# A two-helix minibinder against guanylate kinase

The starting design is a 73-residue minibinder that lays two helices and a trailing loop against guanylate kinase from Bifidobacterium longum. All structures here are modeled, and the effects on binding are computed estimates that no experiment has tested.

Target sequence: MTENTHAGRLIVLTGPTAVGKGTVEAKLRADHPEVWVSVSATTRAPRPGEVDGVNYWFLTEDEFLAREAAGEFLETAVVHGMAHYGTLLKPVEEHLAAGVPTILEIDLQGARRVKQRAAELDLEVVYVFIAPPSFEELERRLIGRGTETAEQQARRLETAKVELAAESEFDVTIVNETVDQAAADLWSVIAKEYGL

Starting binder: DPIRAVQALYLAVERALYNAFRPIFQAIAASGDIEALEAFQEFMDETFDQLDEAIFELFIYFDPDDKYYEDYE

Computed backbone of the complex, before any changes:
Amino acid sequence: MTENTHAGRLIVLTGPTAVGKGTVEAKLRADHPEVWVSVSATTRAPRPGEVDGVNYWFLTEDEFLAREAAGEFLETAVVHGMAHYGTLLKPVEEHLAAGVPTILEIDLQGARRVKQRAAELDLEVVYVFIAPPSFEELERRLIGRGTETAEQQARRLETAKVELAAESEFDVTIVNETVDQAAADLWSVIAKEYGL
Amino acid sequence: DPIRAVQALYLAVERALYNAFRPIFQAIAASGDIEALEAFQEFMDETFDQLDEAIFELFIYFDPDDKYYEDYE
């Protein structure tokens, strides 16, 4: 194991659907543009306006599978047998080595895959969970779409309960009461980790 | 096979949405109206999210135990 005495650790950011994780991240990046968020790889086609290397790394399936076999991913998934998604390891390692605060925003299952793979790589990671102020507040945010059936709402709520119950798997919990407060709390974690 | 039929449906609808959205996106981009472009981007993103959610419900109906992923491994 090489010493990594001045490099900060990868920050994995997860939270239940509708918790406002994306909004907190956007505020963080506006306040601290030096933060880099990992760009996922995918085998789905780019949508209008998406740019390779910005929104995703858009790979062919053959290219994805070859790089996966070569061990180039921190984690991968296949969504319903259709499209591959993954986190390329090298861009993460390069930003960490450069001392850049590095965030991987990922869902719960992705965070679990990262934890397993990071252990294999001796890669140290800080796992951060964004929590709602209460389950009732999360429920209110999930139900408000207006076009959903009661069955669809119940399914989304059950998924949210499972995701919220996973909080104990994470190193740090940040409660999103306000976006400004949550973004400042996230920055505090990052600043401590990176000696800023 | 219902799972393959759902996969085929998803790809067909996704392609149709792409083909419909692309020329509109390009026209707005060419106009230079940044606010309209951002609004249309948000509209496209929401539309694809709604498709993903609808397709997810069909996968749950036909593969309630995620058996397809177990067979994949």
């Amino acid at each position: 194991m090489t010493e990594n005495t001045h490099a900060g650790r990868l920050i994995v950011l997860t939270g239940p659907t509708a918790v406002g994780k994306g909004t907190v991240e956007a505020k963080l990046r506006a306040d601290h543009p030096e933060v880099w968020v990992s760009v996922s790889a995918t085998t789905r086609a780019p949508r209008p306006g998406e740019v390779d290397g910005v929104n995703y790394w858009f790979l062919t399936e053959d290219e994805f599978l070859a790089r996966e076999a070569a061990g180039e991913f921190l984690e991968t998934a296949v969504v319903h047998g259709m499209a591959h998604y993954g986190t390329l390891l090298k861009p993460v390692e390069e930003h960490l080595a450069a001392g850049v605060p590095t965030i991987l925003e990922i869902d719960l299952q992705g965070a679990r895959r990262v934890k397993q793979r990071a252990a294999e790589l001796d890669l140290e990671v800080v796992y951060v969970f964004i929590a709602p102020p209460s389950f009732e507040e999360l429920e209110r945010r999930l139900i408000g779409r207006g076009t959903e059936t009661a069955e669809q709402q119940a399914r989304r709520l059950e998924t949210a309960k499972v995701e919220l119950a996973a909080e104990s798997e994470f190193d740090v919990t940040i409660v999103n009461e306000t976006v400004d407060q949550a973004a400042a709390d996230l920055w505090s974690v990052i600043a401590k980790e990176y000696g800023l | 096979d219902p799972i393959r039929a759902v996969q085929a449906l998803y790809l067909a609808v996704e392609r149709a949405l792409y083909n419909a959205f692309r020329p509109i996106f390009q026209a707005i981009a060419a106009s230079g109206d940044i606010e309209a472009l951002e609004a249309f981007q948000e509209f496209m993103d929401e539309t694809f999210d709604q498709l993903d959610e609808a397709i997810f419900e069909l996968f749950i109906y036909f593969d309630p135990d995620d058996k397809y992923y177990e067979d994949y491994e």

The binder rests mainly on two target loops. Its Y18, F25, M44 and F48 cover the target's R47–G49 stretch, while its E14 and D52 form salt bridges with target R47. Around target H80 and M82 gather binder Q7, Y10, L11, F56, F59, Y68 and Y69. The binder's second helix also reaches target R145, Q152 and R155 through E53, E57 and I60.

## L11->E/Y68->L

Binder L11, in the first helix, rests on target M82, and Y68, in the trailing loop, lies against target H80. Should L11->E/Y68->L be made, recognition of the target is predicted to continue about unaltered.

The pose shifts, leaving E11 without a steady partner and L68 against target R155. Binder Q7 loses its hydrogen bond to the target H80 backbone, but new packing, including binder D52 on target M82, may compensate. The starting sequence remains the working design.

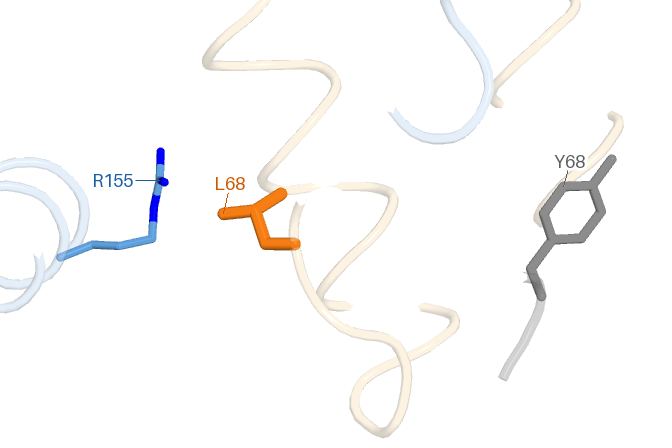
Y68->L near target R155, with the old binder overlaid on the new pose, the old side chain gray, the new one orange and the target blue. Each close-up shows one of several predicted models, with close polar atoms joined by dashes; the text goes by what most predictions agree on, which may be fewer bonds.

## Q7->T/F25->A/F48->E

Binder Q7 hydrogen-bonds to the target H80 backbone and touches M82, while F25 covers target P48 and G49, and F48 leans on target R47. Computed against the working design, Q7->T/F25->A/F48->E comes out strongly negative for binding.

No reliable pose emerges, so there are no new contacts to read. Removing two aromatic rings and shortening a hydrogen-bonding side chain plausibly loosens the grip on both target loops at once. The mutations are dropped.

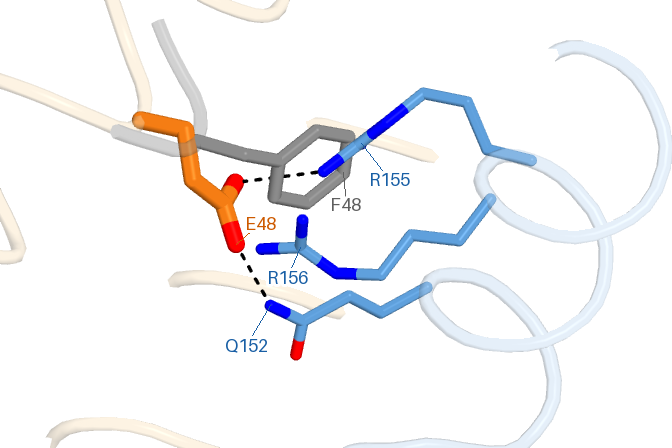
F48->E with target Q152, R155 and R156, the old binder overlaid on the new pose.

## Y10->L/F59->L/I60->E

Binder Y10 touches target M82 from the first helix. On the second, F59 meets target H80 and M82, and I60 meets target R155. The change to Y10->L/F59->L/I60->E leaves the modeled hold neither appreciably tighter nor looser.

In a shifted pose, L10 reaches target H80 and M82, L59 only grazes H80, and E60 finds no lasting contact. Target R47 trades its salt bridges with binder E14 and D52 for ones with D45 and D49, so gains and losses may cancel. The working design stays.

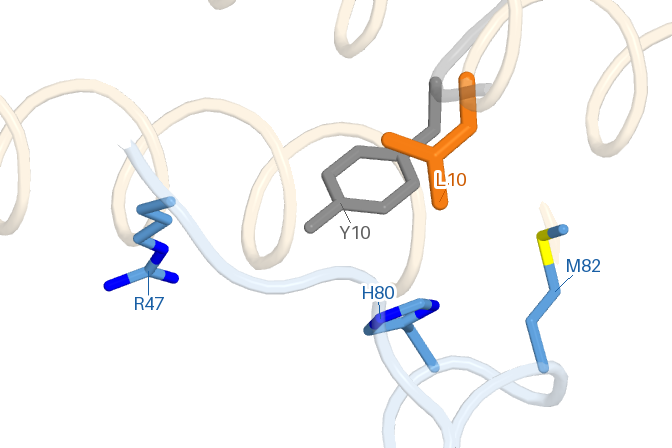
Y10->L with target R47, H80 and M82.

## M44->S/E57->V/F59->N

Along the second helix, M44 sits on target P48, E57 touches target Q152 and pairs with R155, and F59 covers target H80 and M82. Swapped into the working design, M44->S/E57->V/F59->N severely impairs predicted binding.

The binder can no longer be placed with confidence. Small polar groups replace two hydrophobic side chains, and valine cannot form a salt bridge, so any of the three could contribute. None is kept.

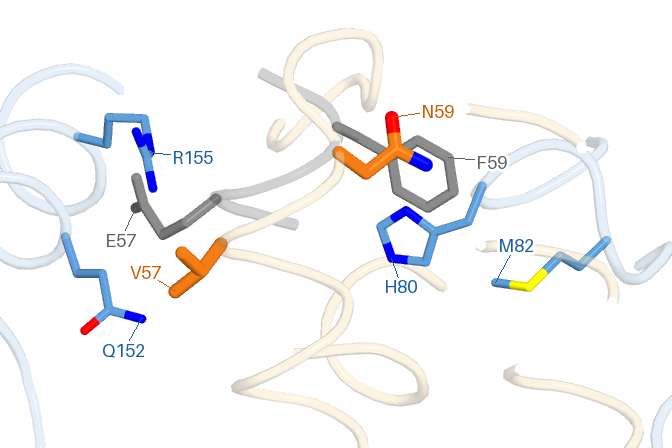
E57->V/F59->N with target H80, M82, Q152 and R155.

## Y10->L/Q41->E/E53->D

Binder Y10 contacts target M82. In the second helix, Q41 brushes target P48 and G49, and E53 pairs with target R145. With Y10->L/Q41->E/E53->D, the binder is expected to rank below the working design.

The pose moves. L10 again touches target H80 and M82, E41 has no steady contact, and the shorter D53 ends up near target E148, acid against acid. That repulsion, together with the lost salt bridges from binder E14 and D52 to target R47, may explain the decline. This design is set aside.

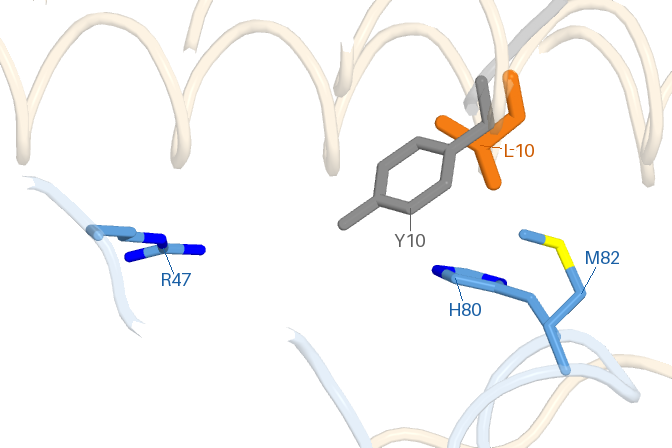
Y10->L beside target R47, H80 and M82.

## R22->N/F59->L/I60->A

Binder R22, in the first helix, just reaches target P48. F59 lies on target H80 and M82, and I60 on target R155. Once R22->N/F59->L/I60->A is introduced, the predicted interaction strengthens greatly.

N22 still only skims target P48, L59 keeps target H80, and A60 has no steady partner. These contacts do not explain so large a gain. Less positive charge near the target's R47 loop, or less bulk on the second helix, might help, but no single mutation can take the credit. This becomes the working design.

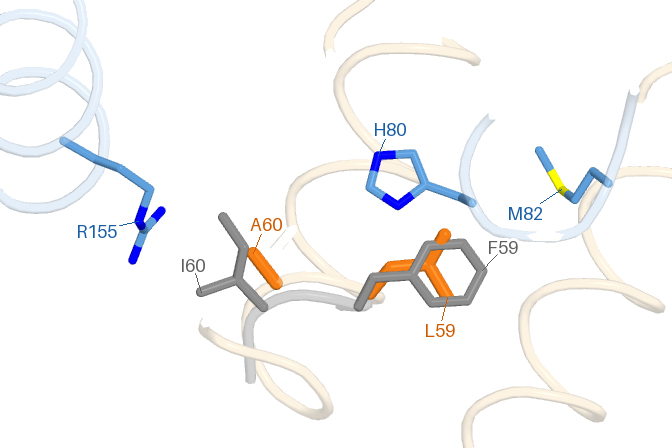
F59->L/I60->A with target H80, M82 and R155.

## Y10->L/F48->Y

In the working design, Y10 hydrogen-bonds to target R47 and touches M82, and F48 lies against that same arginine. Should Y10->L/F48->Y be made, recognition of the target is predicted to improve.

L10 contacts target H80 and M82, and Y48 keeps a ring on target R47. Binder E14 loses its salt bridge to R47, while E53 switches from target R145 to R155 and moves away from E148, possibly easing repulsion. Y10->L has already appeared in a neutral and a poorer design, so it cannot be credited alone. Both mutations are carried forward.

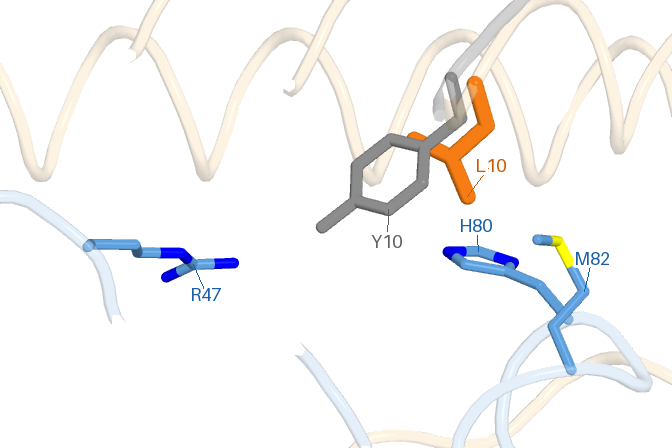
Y10->L among target R47, H80 and M82.

## N22->Y/L59->Y

Binder N22 now rests on target P48, and L59 on target H80. Computed against the working design, N22->Y/L59->Y is negative for binding.

Both tyrosines keep those partners, and Y59 adds a hydrogen bond to the H80 backbone. However, the pose shifts, and salt bridges break between binder E53 and target R155 and between binder E70 and target R113. Accommodating the larger rings may cost more than the hydrogen bond returns. The working design is unchanged.

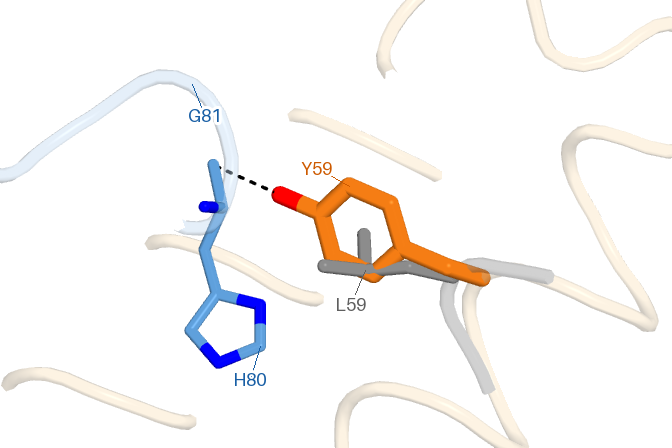
L59->Y with target H80 and G81.

## F56->D

Binder F56, on the second helix, currently leans on target R155. The change F56->D makes the computed hold neither noticeably tighter nor looser.

D56 hydrogen-bonds to target H80. Elsewhere, binder Q50 and E70 gain hydrogen bonds to the target backbone, while E53 loses its salt bridge with target R155. It looks like an even trade, suggesting the ring is dispensable here. The mutation is not adopted.

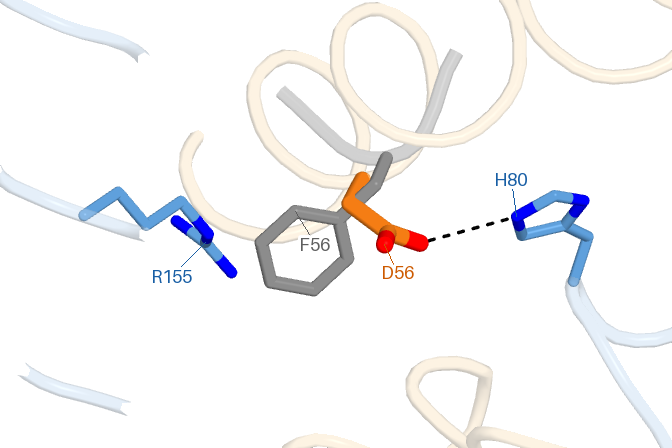
F56->D with target H80 and R155.

## L10->K/Y68->P

Binder L10 sits against target H80 and M82, and Y68 against target H80 and G81. Swapped into the working design, L10->K/Y68->P sharply impairs modeled binding.

In the altered pose, K10 touches target G81 and P68 touches target R155. Binder Q7 loses its hydrogen bond to target H80, and L11 leaves target M82. A charge at a hydrophobic contact and a proline constraining the trailing loop could each unsettle this patch. Neither is retained.

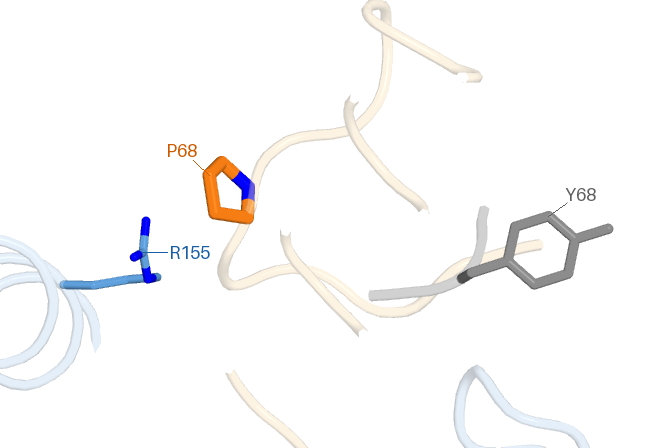
Y68->P near target R155, the old binder overlaid on the new pose.

## F56->N

Binder F56, still against target R155, now becomes a neutral amide. With F56->N, the binder is expected to rank alongside the working design.

Like aspartate, N56 hydrogen-bonds to target H80. Binder E53 and E57 lose their salt bridges with target R155, though E57 finds target T149 and E151. Position 56 appears to tolerate a small polar side chain, charged or not. Phenylalanine stays.

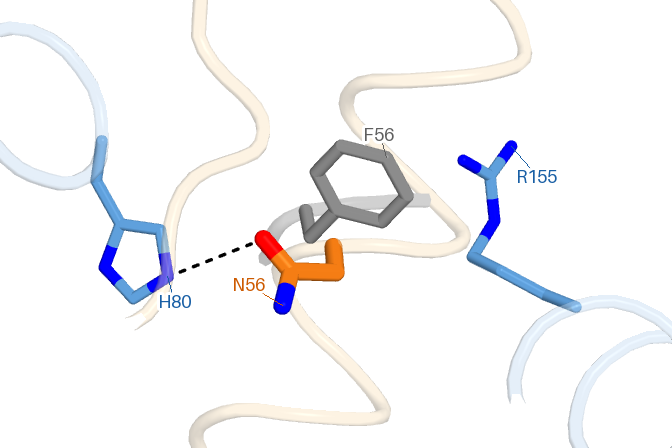
F56->N with target H80 and R155.

## E70->Y/E73->R

In the trailing loop, E70 touches target V79 and pairs with R113, while the terminal E73 grazes target Y56. Once E70->Y/E73->R is introduced, the predicted interaction persists essentially unaltered.

The pose shifts, and Y70 lies along target A77, V78 and V79, hydrogen-bonding to their backbone. R73 engages target S40, E75 and Y85 but sits near the like-charged target R113, and binder Y72 loses target E75 and Y85. The new contacts seem largely to replace old ones. The working design stands.

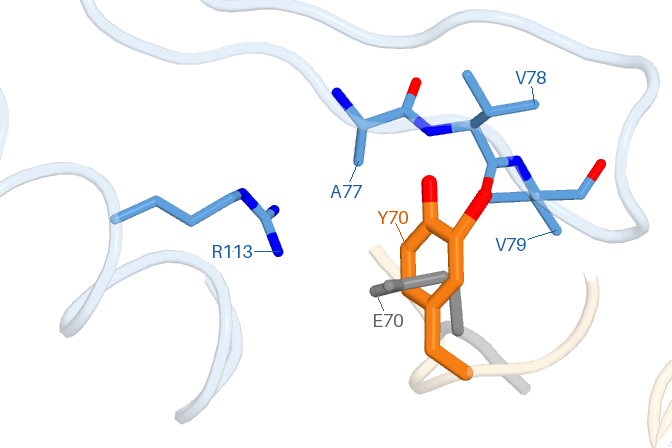
E70->Y with target A77, V78, V79 and R113.

## Y69->L

Binder Y69, also in the trailing loop, has no steady target contact in the working design. Should Y69->L be made, recognition of the target is predicted to improve.

L69 itself only brushes target Q109, so the benefit is probably indirect, perhaps from the loop settling better. Binder E70 gains a hydrogen bond to the target V78 backbone, Y72 gains one to target S40, and F56 meets target H80, although E53 loses salt bridges with target R155 and R156. The mutation joins the working design.

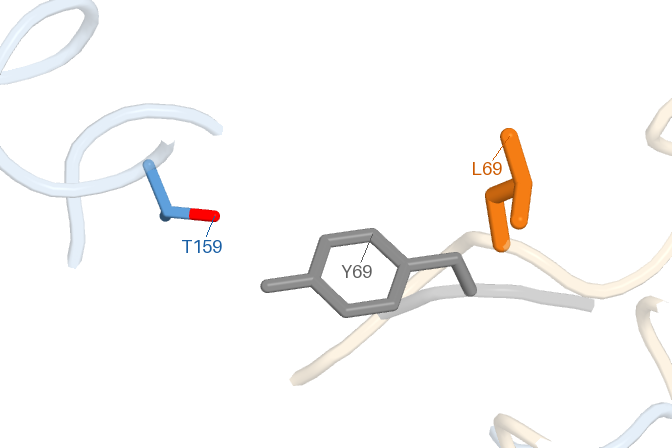
Y69->L with target T159.

## N22->Q/L69->Y

Binder N22 lies on target P48, and L69 lightly touches target Q109. Computed against the working design, N22->Q/L69->Y comes out negative for binding.

Q22 keeps target P48, Y69 again lacks a steady partner, and binder F56 leaves target H80. Undoing the favorable Y69->L is the simplest explanation, though an effect of Q22 cannot be excluded. Neither mutation is kept.

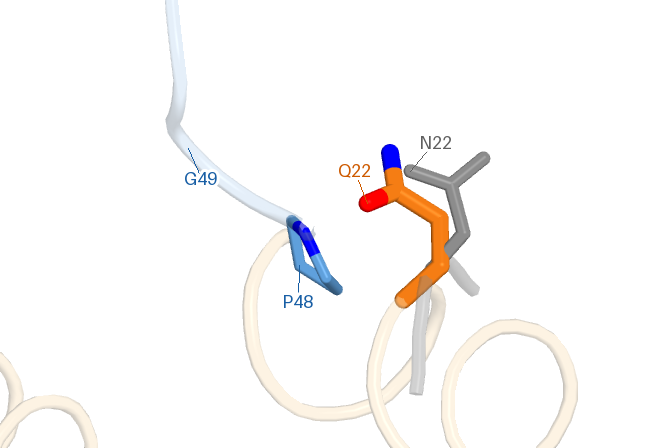
N22->Q with target P48 and G49.

## The best design and what the target wants

The best design carries Y10->L/R22->N/F48->Y/F59->L/I60->A/Y69->L. It has a confidently modeled interface and is predicted to bind far better than the start.

Final binder: DPIRAVQALLLAVERALYNAFNPIFQAIAASGDIEALEAFQEFMDETYDQLDEAIFELLAYFDPDDKYLEDYE

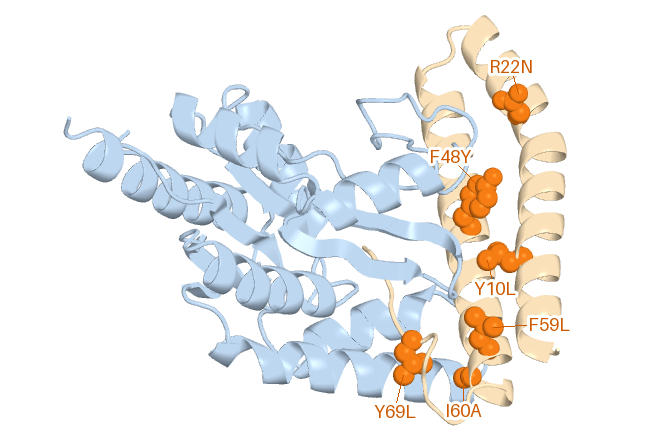
The whole final complex, with the target pale blue, the binder pale orange and side chains that differ from the start as orange spheres.

The predictions favor hydrophobic cover over both target loops. At target R47–G49, that means aromatic or nonpolar binder residues Y18, F25, M44 and Y48, with the acidic D52 pairing with R47 and a small neutral N22 beside P48. At target H80 and M82, they favor binder leucines at 10, 11 and 59, supported by I55, with Q7 hydrogen-bonding to the H80 backbone.

Beyond these patches, the favored design pairs the acidic E57 with target R155. Its trailing loop has leucine at 69, E70 on the target V78 backbone, and the aromatic Y72 against target Y85 and I106, hydrogen-bonded to S40, E75 and T87. Binder position 56 accepts phenylalanine, aspartate or asparagine.

The predictions disfavor designs that strip several hydrophobic contacts together, combine lysine at binder position 10 with proline at 68, or put tyrosines at both 22 and 59. These warnings come from combined mutations, so they apply less surely to each position alone.